# Reshaping a minibinder at a helical protein surface

The target is an HTH-type transcriptional regulator from Bacteriovoracales.

Target sequence: MSGKQEYLNTINNLGTFIQYWGFKSVHGKIWGFIYLSEEPVSTPQIVEFLGVSKGLVSVAINELLEYKLIVQLDKAKYGALTYVAASAPASTVREVLKNREIQILKNTESSLKALSKLNAQSCRDLNLSKEKAQELLGLTSSHRNLLSMVVKKNVNSVSDWRKLLERGLKFLKLGN

Starting binder: GIDDDLERFARAVKKNPEFAKIGKRFVRKLEILVALTVDPDDPEAEELYDLGEEALDLLEEFAQ

A model of the two together, with the target as the first chain:
């Protein structure tokens, strides 16, 4: 009981942790269970362990696969579809940023570009501030560019991290 | 370049408390990546967390 309870507590904490990165709790619980398991994990095992519906697990598994956080193993070898974690936790965090957060920023950027190009009549009809849309586009693009630089492993050593943080601090301290 | 993007982001967070809150979340994401990629026993690693904390303090001022 104590060991199983500690395991369940760990899984719940991984669920809470991943919400910090914008995922639902269930994604972190499923990923954590798959990562911590000694053997590849099947959907029925996830359903039984977490006590959540097959439909929820199926949707979450498909999303984890799409984000490249888990890998599906050959059914012929194991008699059923099974999954393993794609990488260690550090690489997993970078993949989440690359495949989910950066993609959301790209989609938002694309939408803002279209909105920023509407003519004056359309803006008046929608009561839309074109100036604010253009400002938000610039910020969104800068956010995506900075995040892309970090996740492409251009920043991996203490020296690289120091340069990034010091340069950011310099601009934060400049008067405007 | 990176300096242009950093400058634009810094300007935005100084002007708008909601963007300052976004900046705080970004710095916390960077601190997690530092913790996951840098040897915790590297004596220079503490300096990185000090820089991150200084950035968070400034962003907290801008977020009010």
């Amino acid at each position: 009981m104590s060991g199983k309870q500690e395991y369940l507590n760990t899984i719940n904490n991984l669920g809470t942790f991943i919400q910090y990165w914008g995922f639902k709790s269930v994604h972190g619980k499923i990923w954590g269970f798959i990562y911590l398991s000694e053997e590849p994990v099947s959907t029925p095992q996830i359903v039984e362990f977490l006590g959540v519906s097959k439909g929820l697990v199926s949707v979450a598994i498909n999303e984890l696969l799409e984000y490249k956080l888990i890998v599906q193993l050959d059914k012929a070898k194991y008699g059923a579809l099974t999954y393993v974690a794609a990488s260690a936790p550090a690489s997993t965090v970078r993949e989440v940023l690359k495949n989910r957060e950066i993609q959301i920023l790209k989609n938002t950027e694309s939408s803002l570009k279209a909105l920023s190009k509407l003519n004056a009549q359309s803006c008046r009809d929608l009561n839309l501030s074109k100036e604010k849309a253009q400002e938000l586009l610039g910020l969104t693009s800068s956010h995506r560019n900075l995040l892309s630089m970090v996740v492409k492993k251009n920043v991996n050593s203490v020296s690289d991290w120091r340069k990034l943080l010091e340069r950011g601090l310099k601009f934060l301290k400049l008067g405007n | 370049g990176i300096d242009d993007d950093l400058e634009r982001f810094a300007r935005a967070v100084k002007k708008n408390p909601e963007f300052a809150k976004i900046g705080k979340r970004f710095v916390r994401k960077l601190e997690i990546l530092v913790a996951l990629t840098v040897d915790p026993d590297d004596p220079e690693a503490e300096e990185l967390y000090d820089l991150g904390e200084e950035a968070l303090d400034l962003l907290e001022e801008f977020a009010q």

Nothing here rests on a binding measurement; every structure and every effect is a prediction.

## Around the target's L165 and F171

We begin with two replacements in the binder, F to K at position 19 and L to F at position 51. F19, in helix 2, rests on the target's L136 and L139, while L51, in helix 3, lies along its R162, L165, E166 and L169. For this pair, predicted binding is far lower, and no reliable complex emerges. A charged amine against leucines is a plausible cause, though the bulkier ring at 51 may contribute. The starting design remains the current lead.

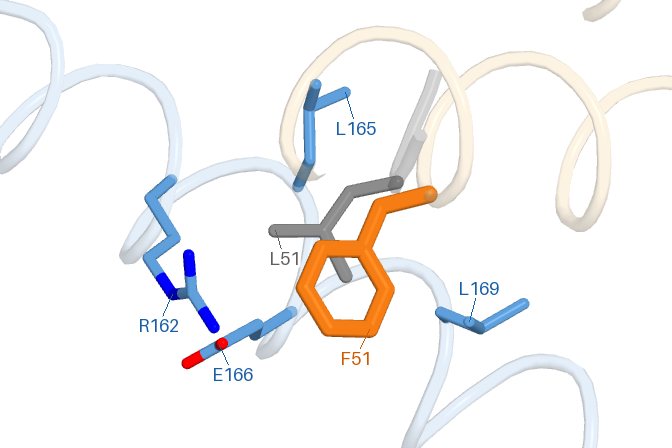
L to F at position 51 beside target R162, L165, E166 and L169, with the old side chain gray, the new one orange and the target's residues blue. The close-ups each come from a single predicted structure, whose polar contacts are dashed; the text goes by what most predictions agree on, which may be fewer bonds.

Now take R to K at position 8 and E to L at position 44. The binder's R8 lies against target G138 and hydrogen-bonds to S142, and its E44 forms a salt bridge with target R162. According to the prediction, the binder is no better or worse at holding the target. K8 only grazes S142, and L44 exchanges the salt bridge for contact with target V158. Either the lost polar links matter little or the new packing offsets them. We keep the current lead.

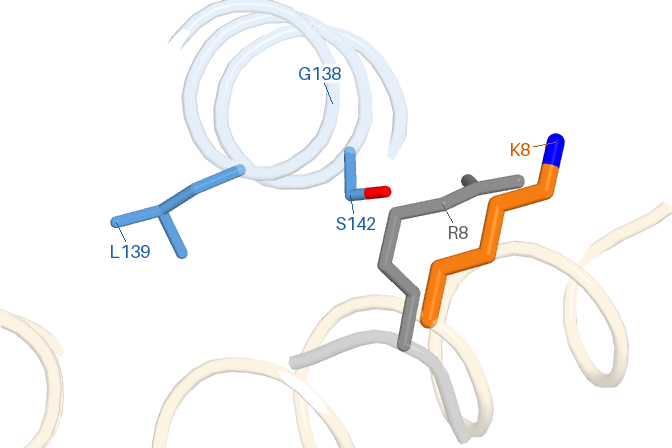
R to K at position 8, with target G138, L139 and S142.

This mutant has L to K at position 6 and R to F at position 11, both in helix 1. L6 nestles among the target's L146, L164, R167, G168 and F171, whereas R11 has no lasting partner. The variant is predicted to be a much worse binder than the current lead, with no convincing placement, and we drop it. Burying lysine's charge in a largely greasy pocket is the likelier culprit.

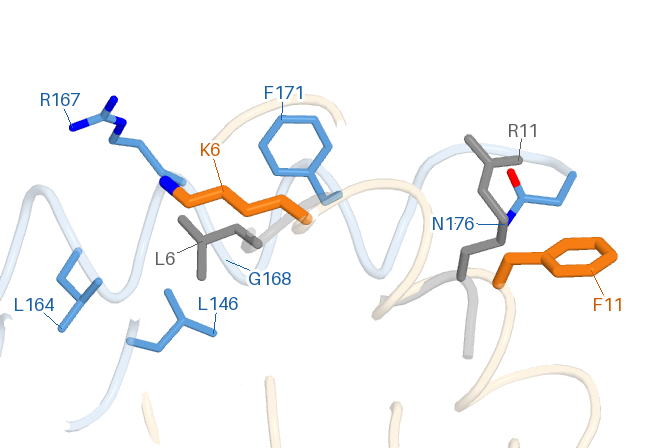
L to K at position 6 and R to F at position 11, overlaid on the earlier pose with target L146, L164, R167, G168 and F171.

Consider E to Y at position 7 and E to V at position 54. E7 leans on the target's F171, and E54 touches its L169 and pairs with its K173. The mutant should bind about as avidly as the current lead, which stays. Y7 still meets F171, and V54 keeps L169 but gives up the salt bridge, so neither acid seems essential.

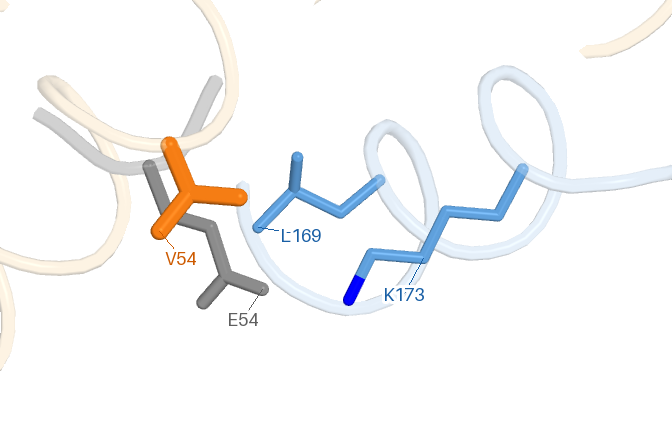
E to V at position 54, with target L169 and K173.

## From the binder's N-terminus to its loop

Here we have I to V at position 2 and K to L at position 24. I2 touches the target's M149, and K24, in helix 2, makes no persistent contact. Compared with the current lead, the pair produces tighter predicted binding, and both replacements go forward. V2 keeps M149 and also reaches target R167, while L24 stays off the interface. Farther away, binder L36 shifts from target V93 toward P89. A small reseating may be responsible, but the contacts give no clear explanation.

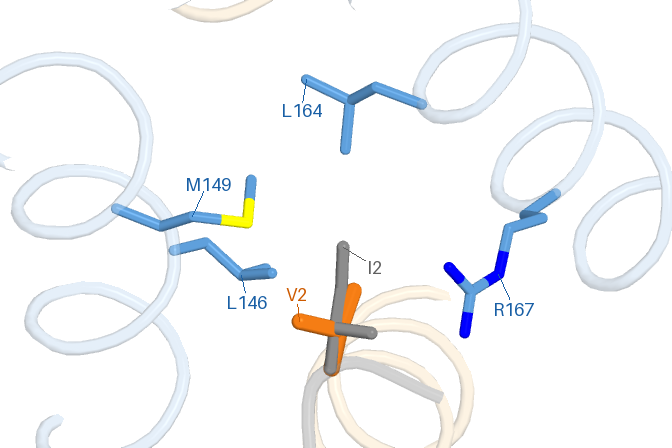
I to V at position 2, with target L146, M149, L164 and R167.

Next come K to D at position 14 and T to H at position 37. K14 hydrogen-bonds to the backbone of target F171, L172 and L174, at the end of a helix, and T37 hydrogen-bonds to target W161. For these replacements, computed binding is sharply lower, with no dependable pose, so neither is kept. The C-terminal end of a helix exposes carbonyl oxygens, which suit lysine's positive amine and would repel aspartate. Histidine may also be too large to take over from threonine.

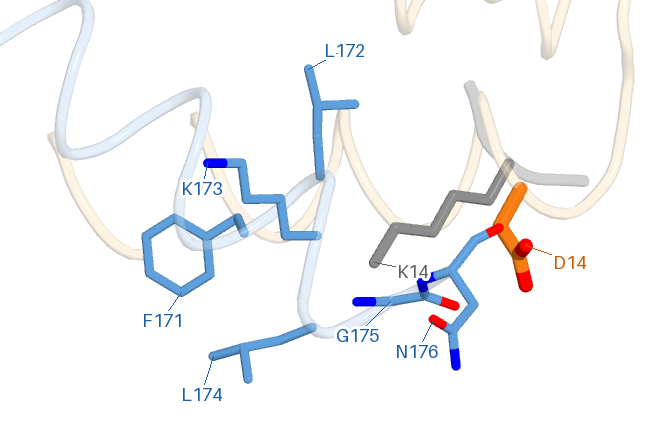
K to D at position 14, with target residues F171 through N176.

We turn to D to L at position 5 and L to W at position 30. D5 hydrogen-bonds to the target's S142 and N145, and L30 fits against its V150 and W161. The prediction makes this binder far worse at holding the target and finds no trustworthy arrangement, so we set it aside. Leucine cannot supply those hydrogen bonds, and tryptophan probably overfills the space at 30. We cannot separate the two effects.

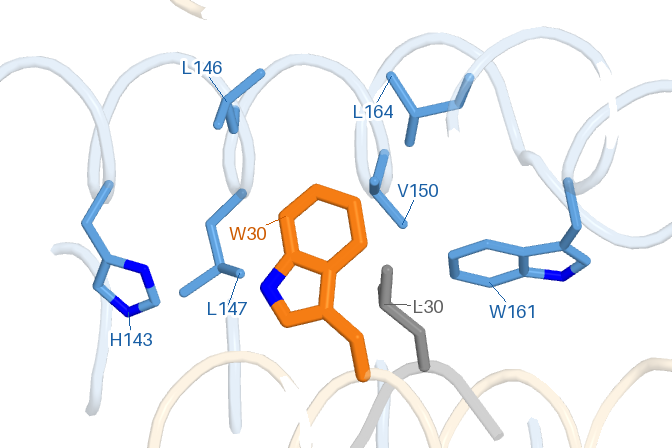
L to W at position 30, with target L146, L147, V150, W161 and L164.

Now try K to I at position 29 and D to H at position 42. K29 lies on target W21 and forms a salt bridge with E101, while D42, in the loop before helix 3, just brushes target V158. This variant is modelled as a better binder than the current lead and takes its place. I29 keeps W21 and adds L97, H42 settles onto V158, and the binder's R25 takes over the pairing with E101. The design appears to gain nonpolar contact without leaving that acid unpartnered, though either replacement could carry the benefit.

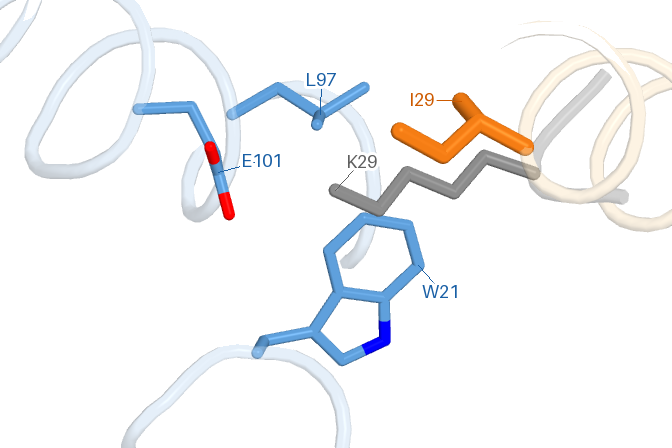
K to I at position 29, with target W21, L97 and E101.

## The surface from W161 to L172

This mutant combines E to H at position 7 with F to W at position 62. E7 rests on target F171, and F62, near the end of helix 3, hardly reaches target L172. It should bind much as the current lead does, and is not adopted. H7 stays on F171 and W62 now sits against L172, but binder L51 and A55 come away from target L169. The gains and losses may simply cancel.

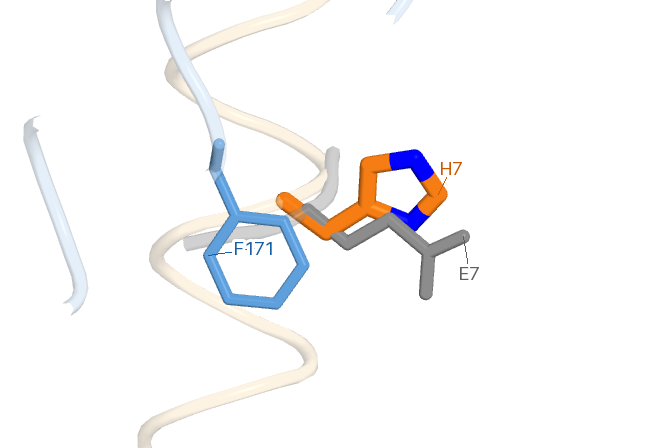
E to H at position 7, with target F171.

We pair the same F to W at position 62 with L to M at position 48, where the leucine sits among the target's V158, W161 and R162. The combination produces looser predicted binding, and we discard it. M48 keeps those neighbors, but W62 only skims target N176, and the hydrogen bond from binder T37 to W161 disappears. Since W62 is tolerated in the previous mutant, suspicion falls on the more flexible methionine, although that comparison also differs at position 7.

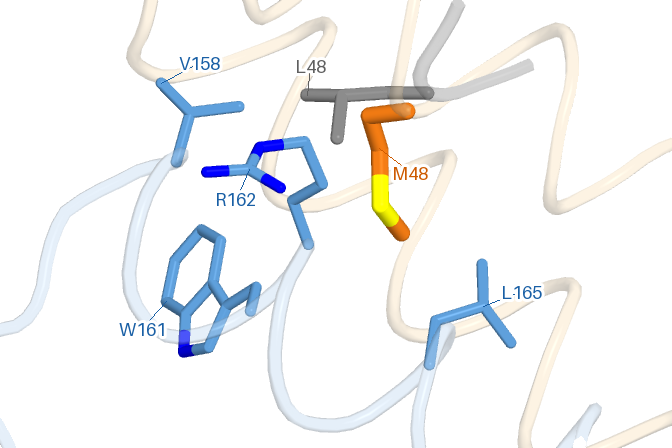
L to M at position 48, with target V158, W161, R162 and L165.

In helix 2, take I to V at position 22 and V to R at position 34. I22 makes only glancing contact with target H143, and V34 presses on target W161. Predicted binding is much lower, so the current lead stands. V22 remains marginal, R34 scarcely touches W161, and over in helix 1 the binder's D5 loses target N145. A long, charged arginine probably fits poorly where a compact valine meets the ring, which could disturb the wider interface.

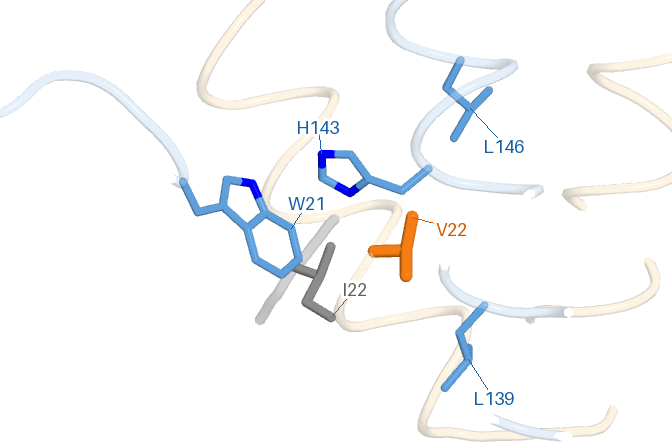
I to V at position 22, with target W21, L139, H143 and L146.

Then we have F to E at position 9 and L to E at position 33. F9 covers the target's L139, H143 and L146, and L33 contacts its V93 and W161. According to the prediction, this binder holds the target far less well, with no credible docked structure, and we leave it behind. Each replacement puts a carboxylate on a mostly nonpolar surface, where the cost of shedding water would probably go unrepaid.

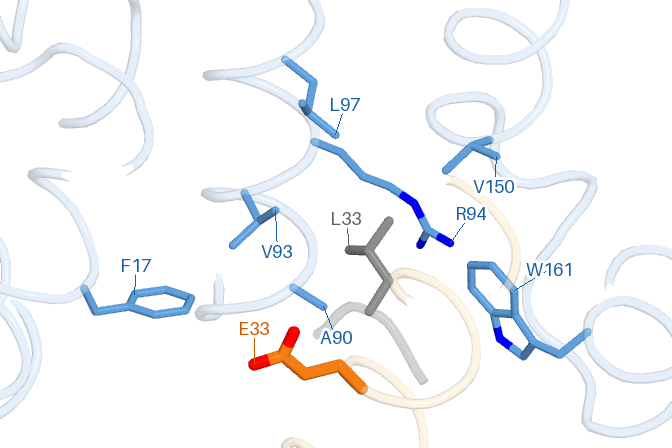
L to E at position 33, overlaid on the earlier pose with target A90, V93, L97, V150 and W161.

Consider I to K at position 29, restoring the original residue, with G to I at position 52. I29 touches the target's W21 and L97, and G52 makes little contact with its L165. The variant is expected to be about as good a binder as the current lead, which we retain. K29 regains the salt bridge to target E101 as binder R25 loses it, and I52 rests on L165. Position 29 seems to accept either chemistry, unless the added packing at 52 masks a cost.

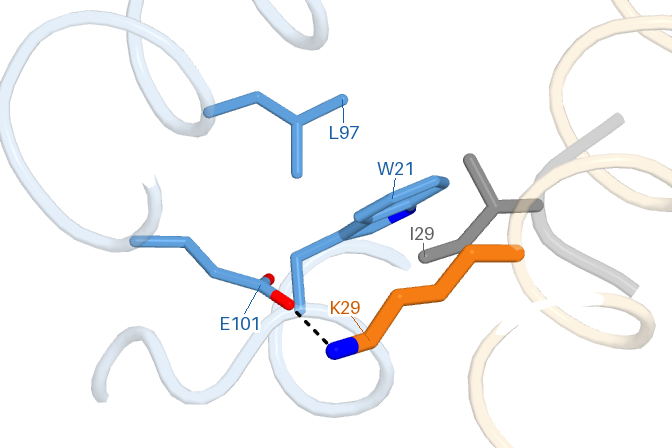
I to K at position 29, with target W21, L97 and E101.

Here the replacements are L to S at position 30 and L to E at position 51. In the current lead, L30 meets target V150 and L164, and L51 meets target L165, E166 and L169. The mutant should bind far less avidly; it yields no convincing complex and is dropped. Serine likely leaves a cavity, and glutamate brings negative charge close to E166. Mutants with a larger and a smaller residue at 30 both fare badly, suggesting a need for leucine's size, though each carries another change.

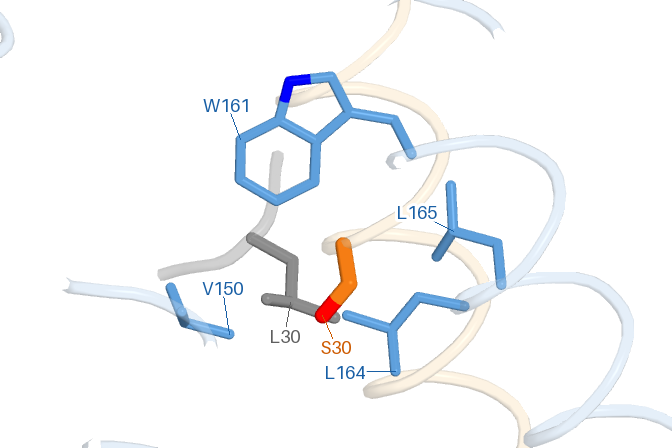
L to S at position 30, overlaid on the earlier pose with target V150, W161, L164 and L165.

## Around the target's S142 and H143

Now take D to T at position 5 and L to F at position 51. D5 hydrogen-bonds to target S142 and N145, and L51 lies along target L165, E166 and L169. The pair produces looser predicted binding than the current lead and is not kept. T5 still touches target S142 and L146 but loses the hydrogen bonds, a plausible source of the decline. F51 keeps the leucine's neighbors and adds target R162. The ring can therefore be accommodated, which points toward K19 as the main trouble in our first mutant.

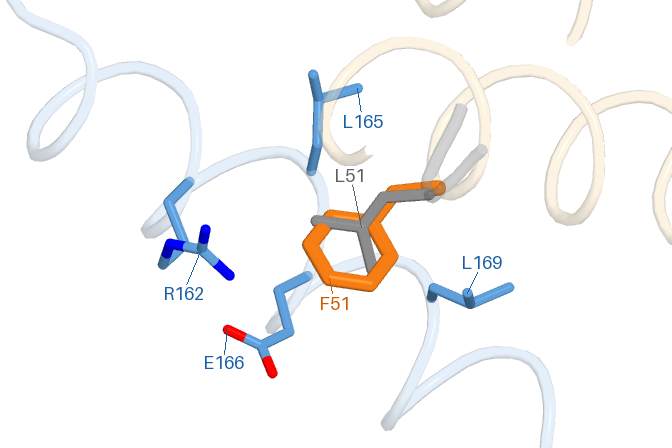
L to F at position 51, with target R162, L165, E166 and L169.

We move to D to E at position 3 and F to W at position 26. D3 pairs with target R167 and touches F171, while F26 lies against the target's L146, L147 and V150. For this mutant, modelled binding is lower, and the current lead stays. E3 preserves the aspartate's contacts. W26 hydrogen-bonds to target H143 and keeps L147, but leaves L146 and V150. The new polar link apparently does not make up for the lost nonpolar fit.

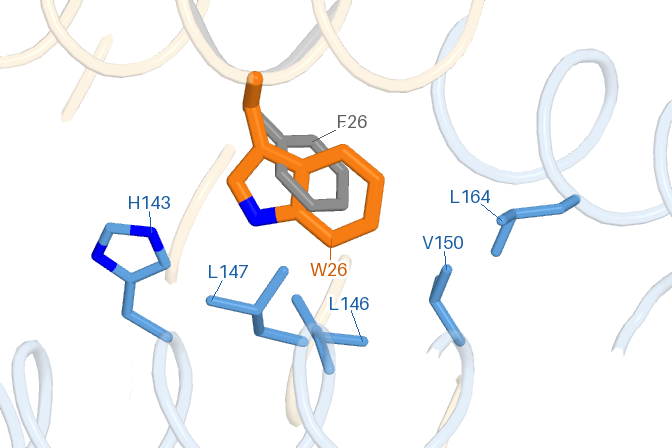
F to W at position 26, with target H143, L146, L147, V150 and L164.

Try F to H at position 26, on that same patch, with L to V at position 58, where the leucine rests on target K173. The prediction makes this binder worse at holding the target, so we pass over it. H26 retains only target L147, and V58 touches target L172 instead of K173. Both alternative rings at 26 lose L146 and V150, suggesting that phenylalanine's shape and nonpolar character matter, though the change at 58 may share the blame.

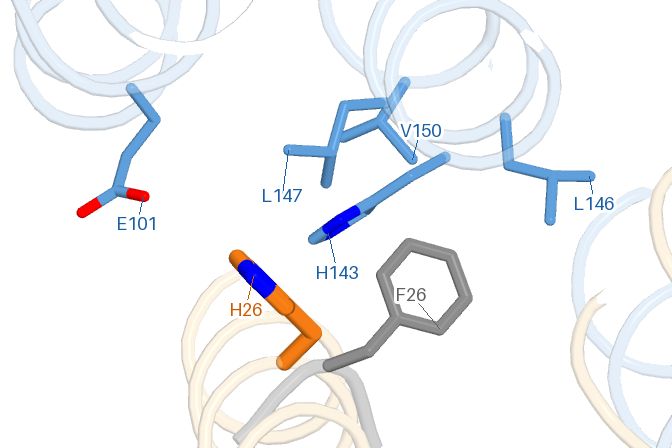
F to H at position 26, with target H143, L146, L147 and V150.

In helix 1, consider F to M at position 9 and V to A at position 13. F9 lies on the target's L139, H143 and L146, and V13 only brushes its L172. This variant is predicted to be a better binder than the current lead, and both replacements are kept. M9 holds L139 and H143 but not L146, A13 has no regular contact, and binder R8 now lies against target S142. Slimmer side chains that remain nonpolar may let the helix settle more comfortably, but the contacts alone do not explain the gain.

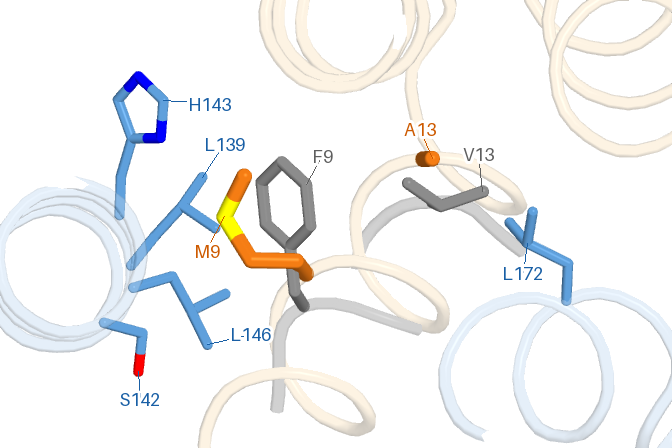
F to M at position 9 and V to A at position 13, with target L139, S142, H143, L146 and L172.

## The interface as a whole

That mutant is the best design overall. It carries V2, M9, A13, L24, I29 and H42, has a confidently modelled interface, and is predicted to bind far better than the starting binder.

Final binder: GVDDDLERMARAAKKNPEFAKIGLRFVRILEILVALTVDPDHPEAEELYDLGEEALDLLEEFAQ

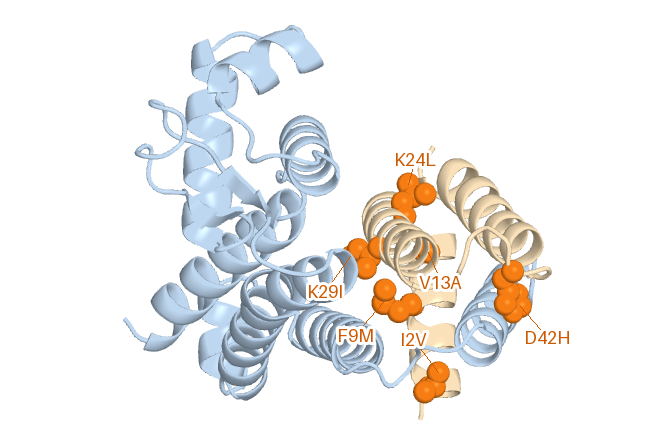
The whole final complex, with the target pale blue, the binder pale orange and the side chains that differ from the start as orange spheres.

So what does this target want? The predictions favor nonpolar side chains of well-matched size, with the caution that every replacement comes paired with another. In binder helix 1, that means leucine at 6 for the pocket by target L164 and F171, and methionine or phenylalanine at 9. In helix 2, it means phenylalanine at 19 and 26 for the target's L136 to L147 stretch, and leucines at 30 and 33 with valine at 34 around its W161. In helix 3, leucines at 48 and 51 continue that surface.

The predictions also favor keeping a few polar anchors: binder D5 facing target S142 and N145, K14 at the end of the target's helix, and probably T37 beside target W161. Binder positions 7, 8, 29, 44 and 54 appear more forgiving. What the predictions advise against is charge at the nonpolar sites, a much larger or smaller residue at 30, and giving up a close nonpolar fit to gain a hydrogen bond.